# Substitutions in a minibinder for a FadR/GntR regulator

The target, a FadR/GntR family transcriptional regulator from Sulfitobacter indolifex: MTSTERRRLLKQTIVARRGVEIMIAELAVAEATDAALDGVESYLKHADSDLVRTKLAHAIDLEFEKKVAWATGNPYVAALQDEAHRYFRAVWEAEKIMPHSADVRSAQHWEILASLRARDSKRAVELMTAHLDAQGLGNNPSN

The starting 86-residue binder: SFSRRTQRYLFKAARALLALLAPHDEDNPERARRIRELAERIRRALPSGDIDYRSIAEAVIDVLEDSPSPFARALVRLLREFLKEE

Predicted complex (target, then binder):
């Protein structure tokens, strides 16, 4: 695979994952119960602990997005996301993409959760889009 | 339980997924061609807002249901869920 072909595949994968995650955010606004969102919150509190944060500082971490997908209560949405994550992780590792710091990602995750609790579809979509764009920025921006 | 807003995002995602799947369908050039045609059909239909989502979902399922790709199978399952709600 040439460098040009690899960059094209990365862009396609980022766009595909963005589409899936934005759909999931919209569905979570509509369908996630407050109790399911408590589960997302519990994950974020756990992830913010000093020990877990240190483990995540230099690793690909898609667990927040998984918790949001499961909070929708729709197993087909979760299954589709899982496949999208497999493609994205493989390309991300091959391209050696450097994610934002764990602190920046945590702040973004908390803002997204707040928008889900507020049932603010427009805000949730905006925040998820910004979060995913930040993850996709390597040497060649995905736009 | 797919609102109209959710349907639009579902089909934006479906188009992007189809564009990803077509290059990886090396063993079935006819399916790859049909996948690209469906992605283009969705691309043209989304801006109008007057989209026959059921017809598009059925076409995508028809093309992908025999695909060995776990990714294609997951998309088919989600689209079948959509059709049950419509």
């Amino acid at each position: 695979m040439t460098s040009t072909e690899r960059r094209r595949l990365l862009k396609q994968t980022i766009v595909a994952r963005r589409g899936v995650e934005i759909m999931i955010a919209e569905l979570a606004v509509a369908e996630a119960t407050d109790a399911a969102l408590d589960g997302v919150e519990s994950y974020l509190k756990h992830a913010d602990s000093d020990l877990v944060r240190t483990k995540l500082a230099h690793a690909i971490d898609l667990e927040f997005e998984k918790k949001v997908a499961w909070a929708t209560g729709n197993p087909y949405v979760a299954a589709l996301q899982d496949e999208a994550h497999r493609y994205f992780r493989a390309v991300w590792e091959a391209e050696k993409i450097m994610p934002h710091s764990a602190d920046v990602r945590s702040a973004q995750h908390w803002e997204i959760l707040a928008s889900l609790r507020a049932r603010d579809s427009k805000r949730a979509v905006e925040l998820m889009t910004a979060h995913l764009d930040a993850q996709g920025l390597g040497n060649n921006p995905s736009n | 339980s797919f609102s109209r807003r959710t349907q639009r995002y579902l089909f934006k995602a479906a188009r992007a997924l189809l564009a990803l799947l077509a290059p990886h369908d090396e063993d079935n050039p006819e399916r790859a061609r049909r996948i690209r045609e469906l992605a283009e059909r969705i691309r043209r239909a989304l801006p109008s807002g007057d989209i026959d989502y059921r017809s598009i979902a059925e076409a995508v399922i028809d093309v992908l249901e025999d695909s060995p790709s776990p990714f294609a199978r997951a998309l088919v399952r989600l689209l079948r869920e959509f059709l049950k709600e419509e």

The site is helical. Binder helix 1 lies along the target from Val15 to Glu26, while binder helix 4 covers target Tyr76 to Tyr87. Every structure, gain and loss described here is computed rather than measured. Each mutant is compared with the parent, the best design so far.

## The helical faces

How is predicted binding affected by phenylalanine 2 to histidine, leucine 10 to proline and leucine 75 to glutamine?

Result: Negatively, and no reliable complex emerges. Binder Leu10 rests on target Met23 in the parent, and proline may disrupt helix 1 there. The other two positions make only glancing contacts.

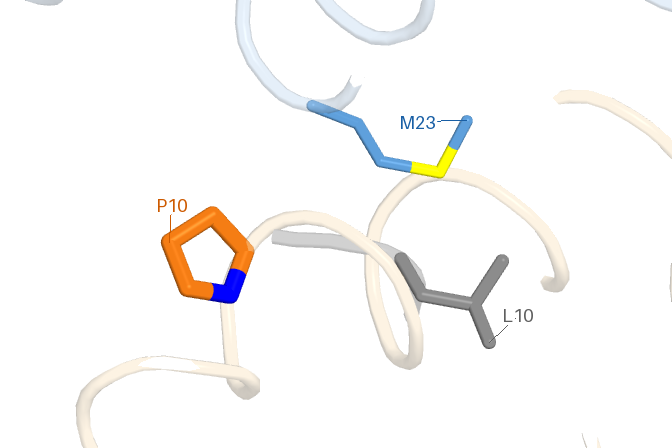
Leucine 10 to proline by target Met23, overlaid on the parent's pose, with old side chain gray, new orange and target blue. Dashes in these pictures mark polar contacts in a single prediction; the description keeps to bonds found in a majority of the models.

How does a mutant with serine 1 to glutamine, leucine 17 to glutamate and serine 69 to valine compare in predicted affinity?

Result: It falls short of the parent, with an uncertain pose. Binder Leu17 lies against target Val20 and Leu80, where a charge is probably unwelcome. Binder Ser1's hydrogen bond to target Glu31 is also at risk.

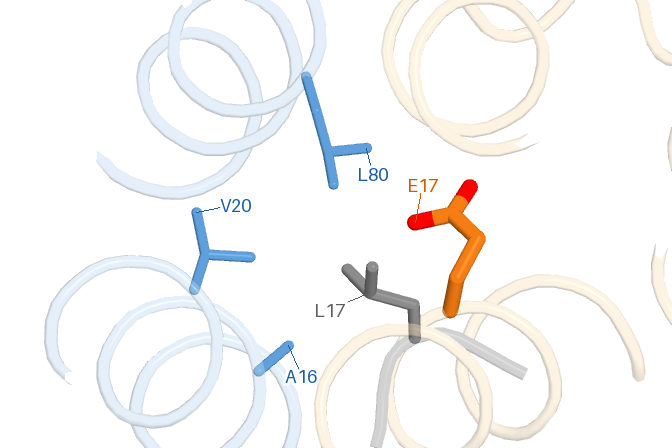
Leucine 17 to glutamate, overlaid on the parent's pose, near target Ala16, Val20 and Leu80.

What would you anticipate from phenylalanine 2 to methionine, threonine 6 to isoleucine and alanine 13 to methionine?

Result: A predicted decline, without a dependable pose. Binder Ala13 fits against target Gly19 and Val20, where methionine may lack room.

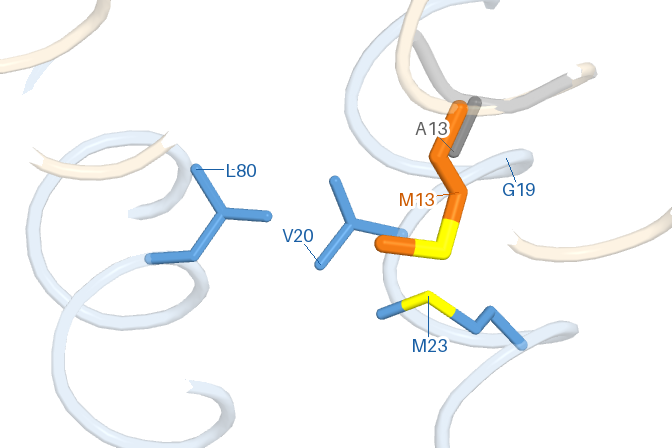
Alanine 13 to methionine, overlaid on the parent's pose, near target Gly19, Val20, Met23 and Leu80.

Is a mutant with leucine 10 to threonine, phenylalanine 71 to valine and glutamate 81 to arginine expected to bind worse?

Result: Yes, worse, and its placement is unclear. Binder Phe71 spans target Leu80, Glu83, Ala84 and Tyr87. Valine probably covers less of this patch, as threonine would of target Met23.

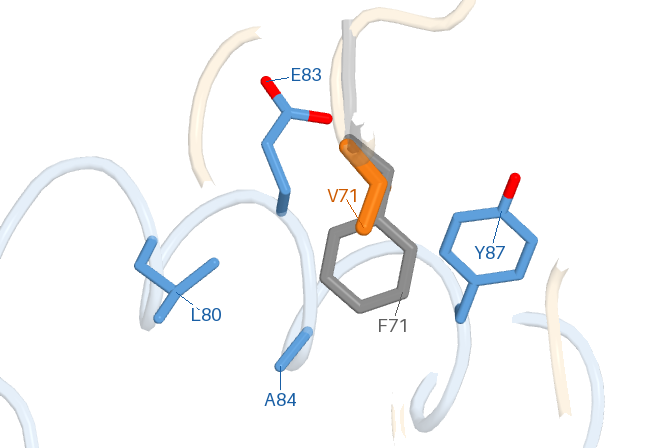
Phenylalanine 71 to valine, overlaid on the parent's pose, near target Leu80, Glu83, Ala84 and Tyr87.

Would tyrosine 9 to glutamate, proline 70 to arginine and leucine 78 to phenylalanine loosen the modelled grip?

Result: No, it tightens greatly, and this mutant becomes the parent. Binder Glu9 keeps the tyrosine's contact with target Ile22 and trades the rest for a salt bridge to Arg18. Binder Arg70 pairs with target Glu83, despite the like charge of nearby Arg86. Binder Phe78 adds target Leu80 to the leucine's contacts with Met23, Tyr76 and Val77. At target Glu26, binder Phe2 and Ser3 gain contacts while Arg5 loses its salt bridge. No substitution can take sole credit.

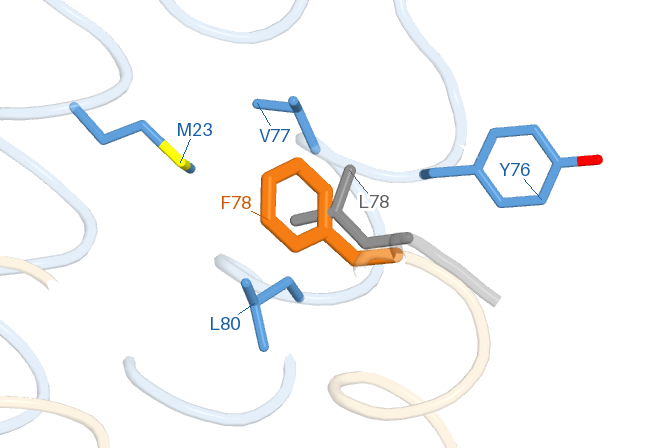
Leucine 78 to phenylalanine among target Met23, Tyr76, Val77 and Leu80.

## Helix 4 and its neighbours

How is predicted binding affected by phenylalanine 2 to methionine, serine 3 to tyrosine and arginine 70 to tryptophan?

Result: Very negatively, and the binder sits differently. Positions 2 and 3 let go of target Met23 and Glu26. Binder Trp70 touches target Ala16, Glu83, Ala84 and Tyr87 but cannot form the salt bridge.

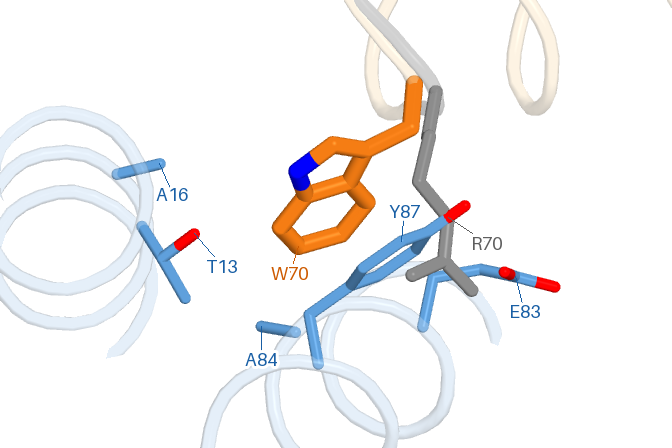
Arginine 70 to tryptophan, with the parent overlaid on the new pose, near target Thr13, Ala16, Glu83, Ala84 and Tyr87.

How does predicted affinity compare after leucine 20 to glutamate, phenylalanine 71 to tyrosine and leucine 75 to isoleucine?

Result: It falls far short, with no trustworthy pose. A charge now faces target Leu9 and Gln12, while a hydroxyl and a differently branched side chain face Leu80. Any of these could spoil the fit.

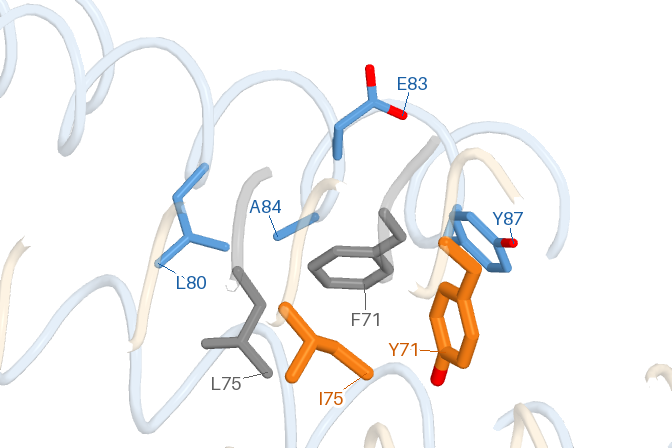
Phenylalanine 71 to tyrosine and leucine 75 to isoleucine, overlaid on the parent's pose, near target Leu80, Glu83, Ala84 and Tyr87.

What would you anticipate from leucine 17 to glutamate, leucine 75 to asparagine and phenylalanine 78 to leucine?

Result: A steep predicted decline, with the complex unresolved. Asparagine puts a polar group against target Leu80, and position 78 loses the ring that reaches the same residue. Both probably weaken the hydrophobic seal.

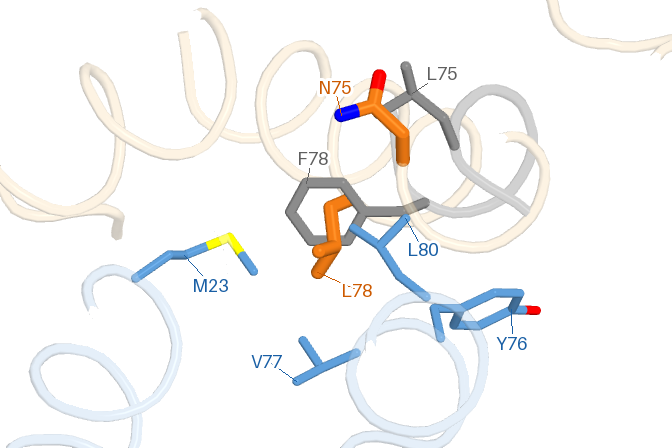
Phenylalanine 78 to leucine and leucine 75 to asparagine, overlaid on the parent's pose, near target Met23, Tyr76, Val77 and Leu80.

Are glutamate 9 to tyrosine, arginine 70 to proline and phenylalanine 71 to leucine expected to worsen binding?

Result: Yes, greatly. The two reversions remove the salt bridges to target Arg18 and Glu83. Binder Leu71 still touches target Glu83 and Tyr87 but misses Leu80 and Ala84.

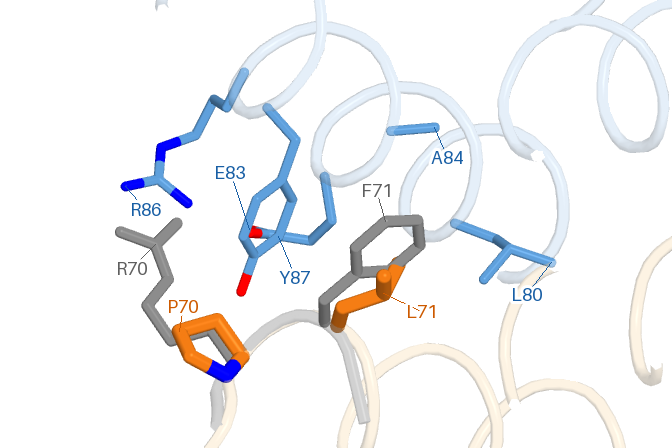
Phenylalanine 71 to leucine and arginine 70 to proline near target Leu80, Glu83, Ala84, Arg86 and Tyr87.

## The loops and adjoining helices

Would phenylalanine 2 to leucine, alanine 19 to aspartate and serine 69 to aspartate loosen the modelled grip?

Result: No, it becomes much tighter, making this the new parent. Binder Leu2 keeps target Met23 and exchanges Glu26 for the nonpolar Leu27. Binder Asp19 gains a backbone hydrogen bond with target Arg8, and binder Asp69 hydrogen-bonds to target Tyr87. Together these may secure both ends of the interface.

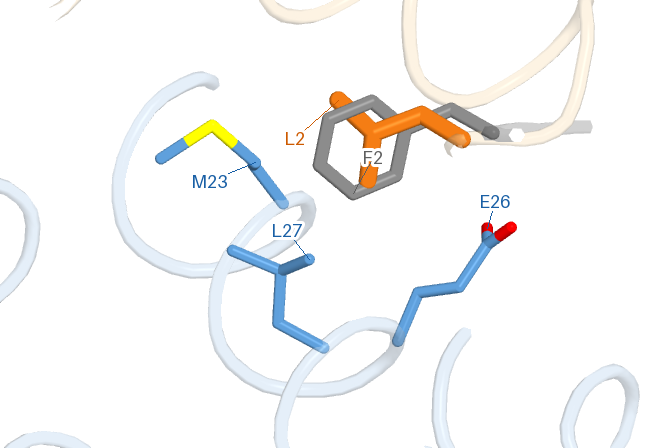
Phenylalanine 2 to leucine beside target Met23, Glu26 and Leu27.

How is predicted binding affected by threonine 6 to valine, arginine 77 to alanine and phenylalanine 78 to alanine?

Result: Very negatively, leaving no credible pose. Valine lacks the hydroxyl with which binder Thr6 can bond to target Glu26. The alanines remove bulk beside target Tyr76, and position 78 probably leaves a cavity.

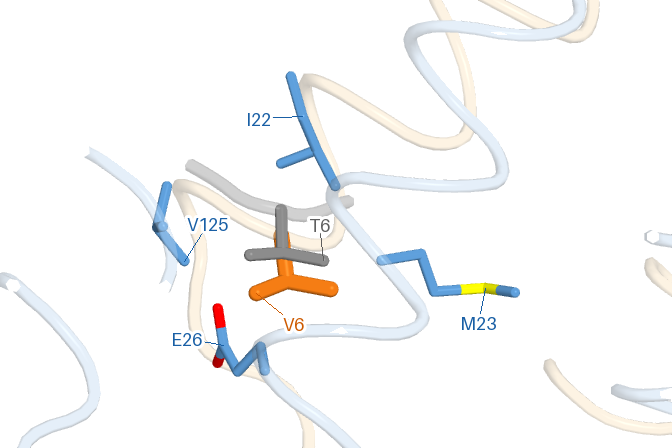
Threonine 6 to valine, overlaid on the parent's pose, near target Ile22, Met23, Glu26 and Val125.

How does predicted affinity compare after leucine 2 to arginine, lysine 12 to leucine and phenylalanine 78 to alanine?

Result: It falls far below the parent's, and the pose is again doubtful. Removing binder Lys12 should ease repulsion from target Arg18. Any benefit is probably outweighed by losing the ring at 78 and placing a charge against target Met23 and Leu27.

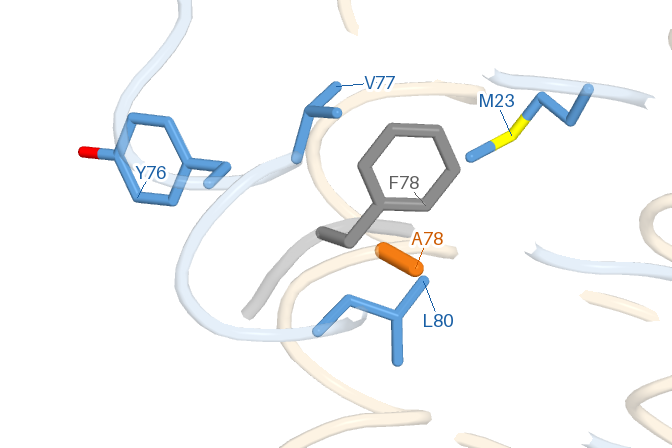
Phenylalanine 78 to alanine, overlaid on the parent's pose, near target Met23, Tyr76, Val77 and Leu80.

What would you anticipate from leucine 2 to alanine, arginine 70 to lysine and arginine 77 to glutamate?

Result: A large predicted decline. Binder Ala2 loses target Met23 and Leu27, while binder Lys70 only grazes target Glu83, suggesting that positive charge is not enough. Position 77 still touches target Tyr76, but the salt bridge to Arg18 also disappears.

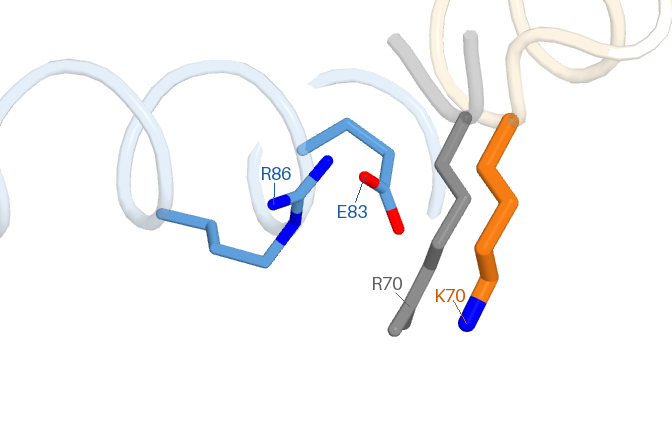
Arginine 70 to lysine beside target Glu83 and Arg86.

Are glutamate 9 to alanine, histidine 24 to lysine and aspartate 69 to glutamate expected to worsen binding?

Result: Yes, by a wide margin. Binder Glu69 keeps the hydrogen bond to target Tyr87, which binder Lys24 now also touches. The likelier cost is at position 9, which loses target Arg18 and Ile22, and in the opening loop, which slips off target Met23 and Leu27.

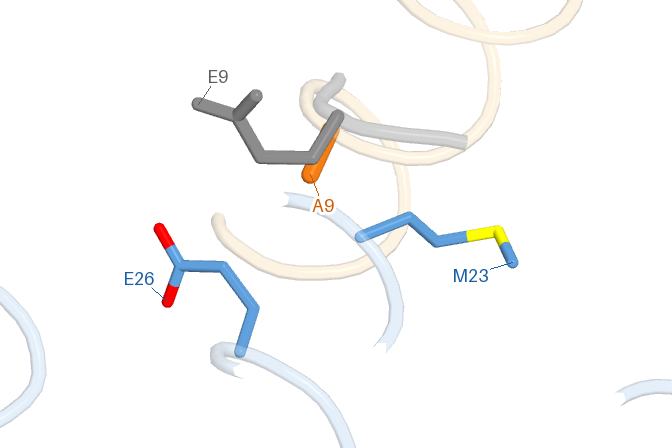
Glutamate 9 to alanine, with the parent overlaid on the new pose, near target Met23 and Glu26.

## Around target Tyr76 and Leu80

Would leucine 20 to isoleucine, leucine 75 to phenylalanine and arginine 77 to alanine loosen the modelled grip?

Result: No, it tightens, and this mutant becomes the parent. The partners are unchanged: target Leu9, Gln12 and Tyr87 for position 20, Leu80 for 75, and Tyr76 for 77. Binder Arg15 gains a hydrogen bond to target Gln12, but otherwise the contacts do not explain the gain.

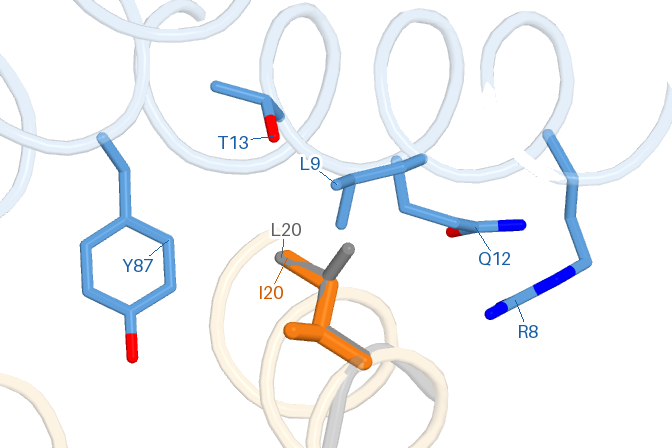
Leucine 20 to isoleucine near target Arg8, Leu9, Gln12, Thr13 and Tyr87.

How is predicted binding affected by aspartate 69 to glutamine, phenylalanine 75 to tyrosine and alanine 77 to glycine?

Result: Very negatively. Binder Gln69 loses target Tyr87, and the hydrogen bonds to target Arg8 and Gln12 vanish. Binder Tyr75 still meets target Leu80, but binder Gly77 only brushes target Tyr76 and may destabilize helix 4.

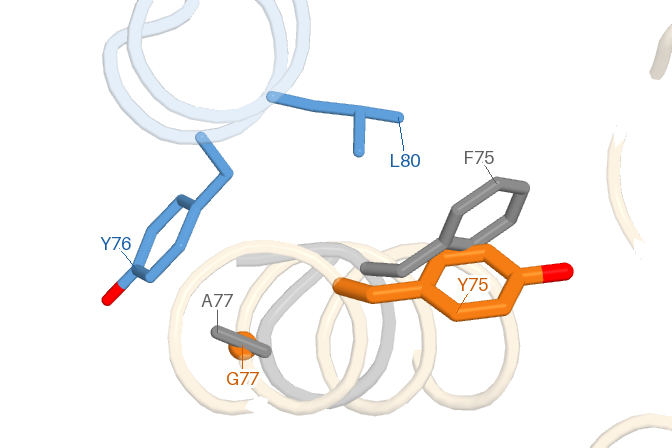
Phenylalanine 75 to tyrosine and alanine 77 to glycine near target Tyr76 and Leu80.

## What this target wants

The best design carries Leu2, Glu9, Asp19, Ile20, Asp69, Arg70, Phe75, Ala77 and Phe78. It has a confidently modelled interface and is predicted to bind far better than the starting binder.

Its sequence: SLSRRTQRELFKAARALLDILAPHDEDNPERARRIRELAERIRRALPSGDIDYRSIAEAVIDVLEDSPDRFARAFVAFLREFLKEE

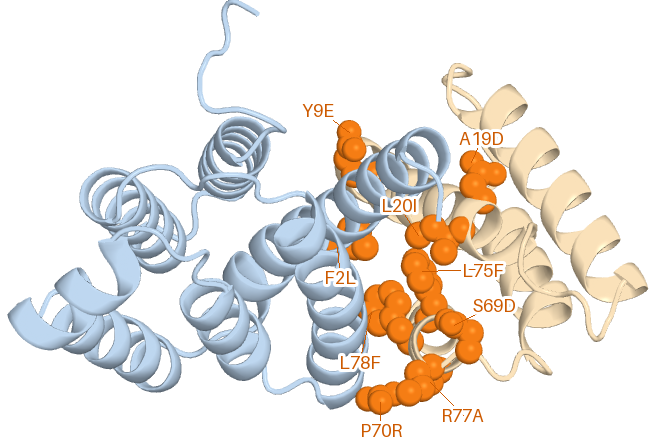
The final complex, with target pale blue, binder pale orange and side chains that differ from the start as orange spheres.

Because substitutions come in threes, each preference is an inference. The predictions favor phenylalanines at binder positions 71, 75 and 78 around target Leu80, leucines at 2 and 10 against target Met23, and isoleucine at 20 against target Leu9. Small alanines suit 13 and 77.

Around this core, they favor binder Glu9 for target Arg18, binder Arg70 for target Glu83, an acid at 69 for target Tyr87, and binder Asp19 beside target Arg8. Binder Ser3 and Thr6 supply hydrogen bonds to target Glu26.

They disfavor shrinking the rings at 71 and 78, polar or charged groups at 17, 20 and 75, giving up either salt bridge, and proline or glycine in the middle of the contacting helices.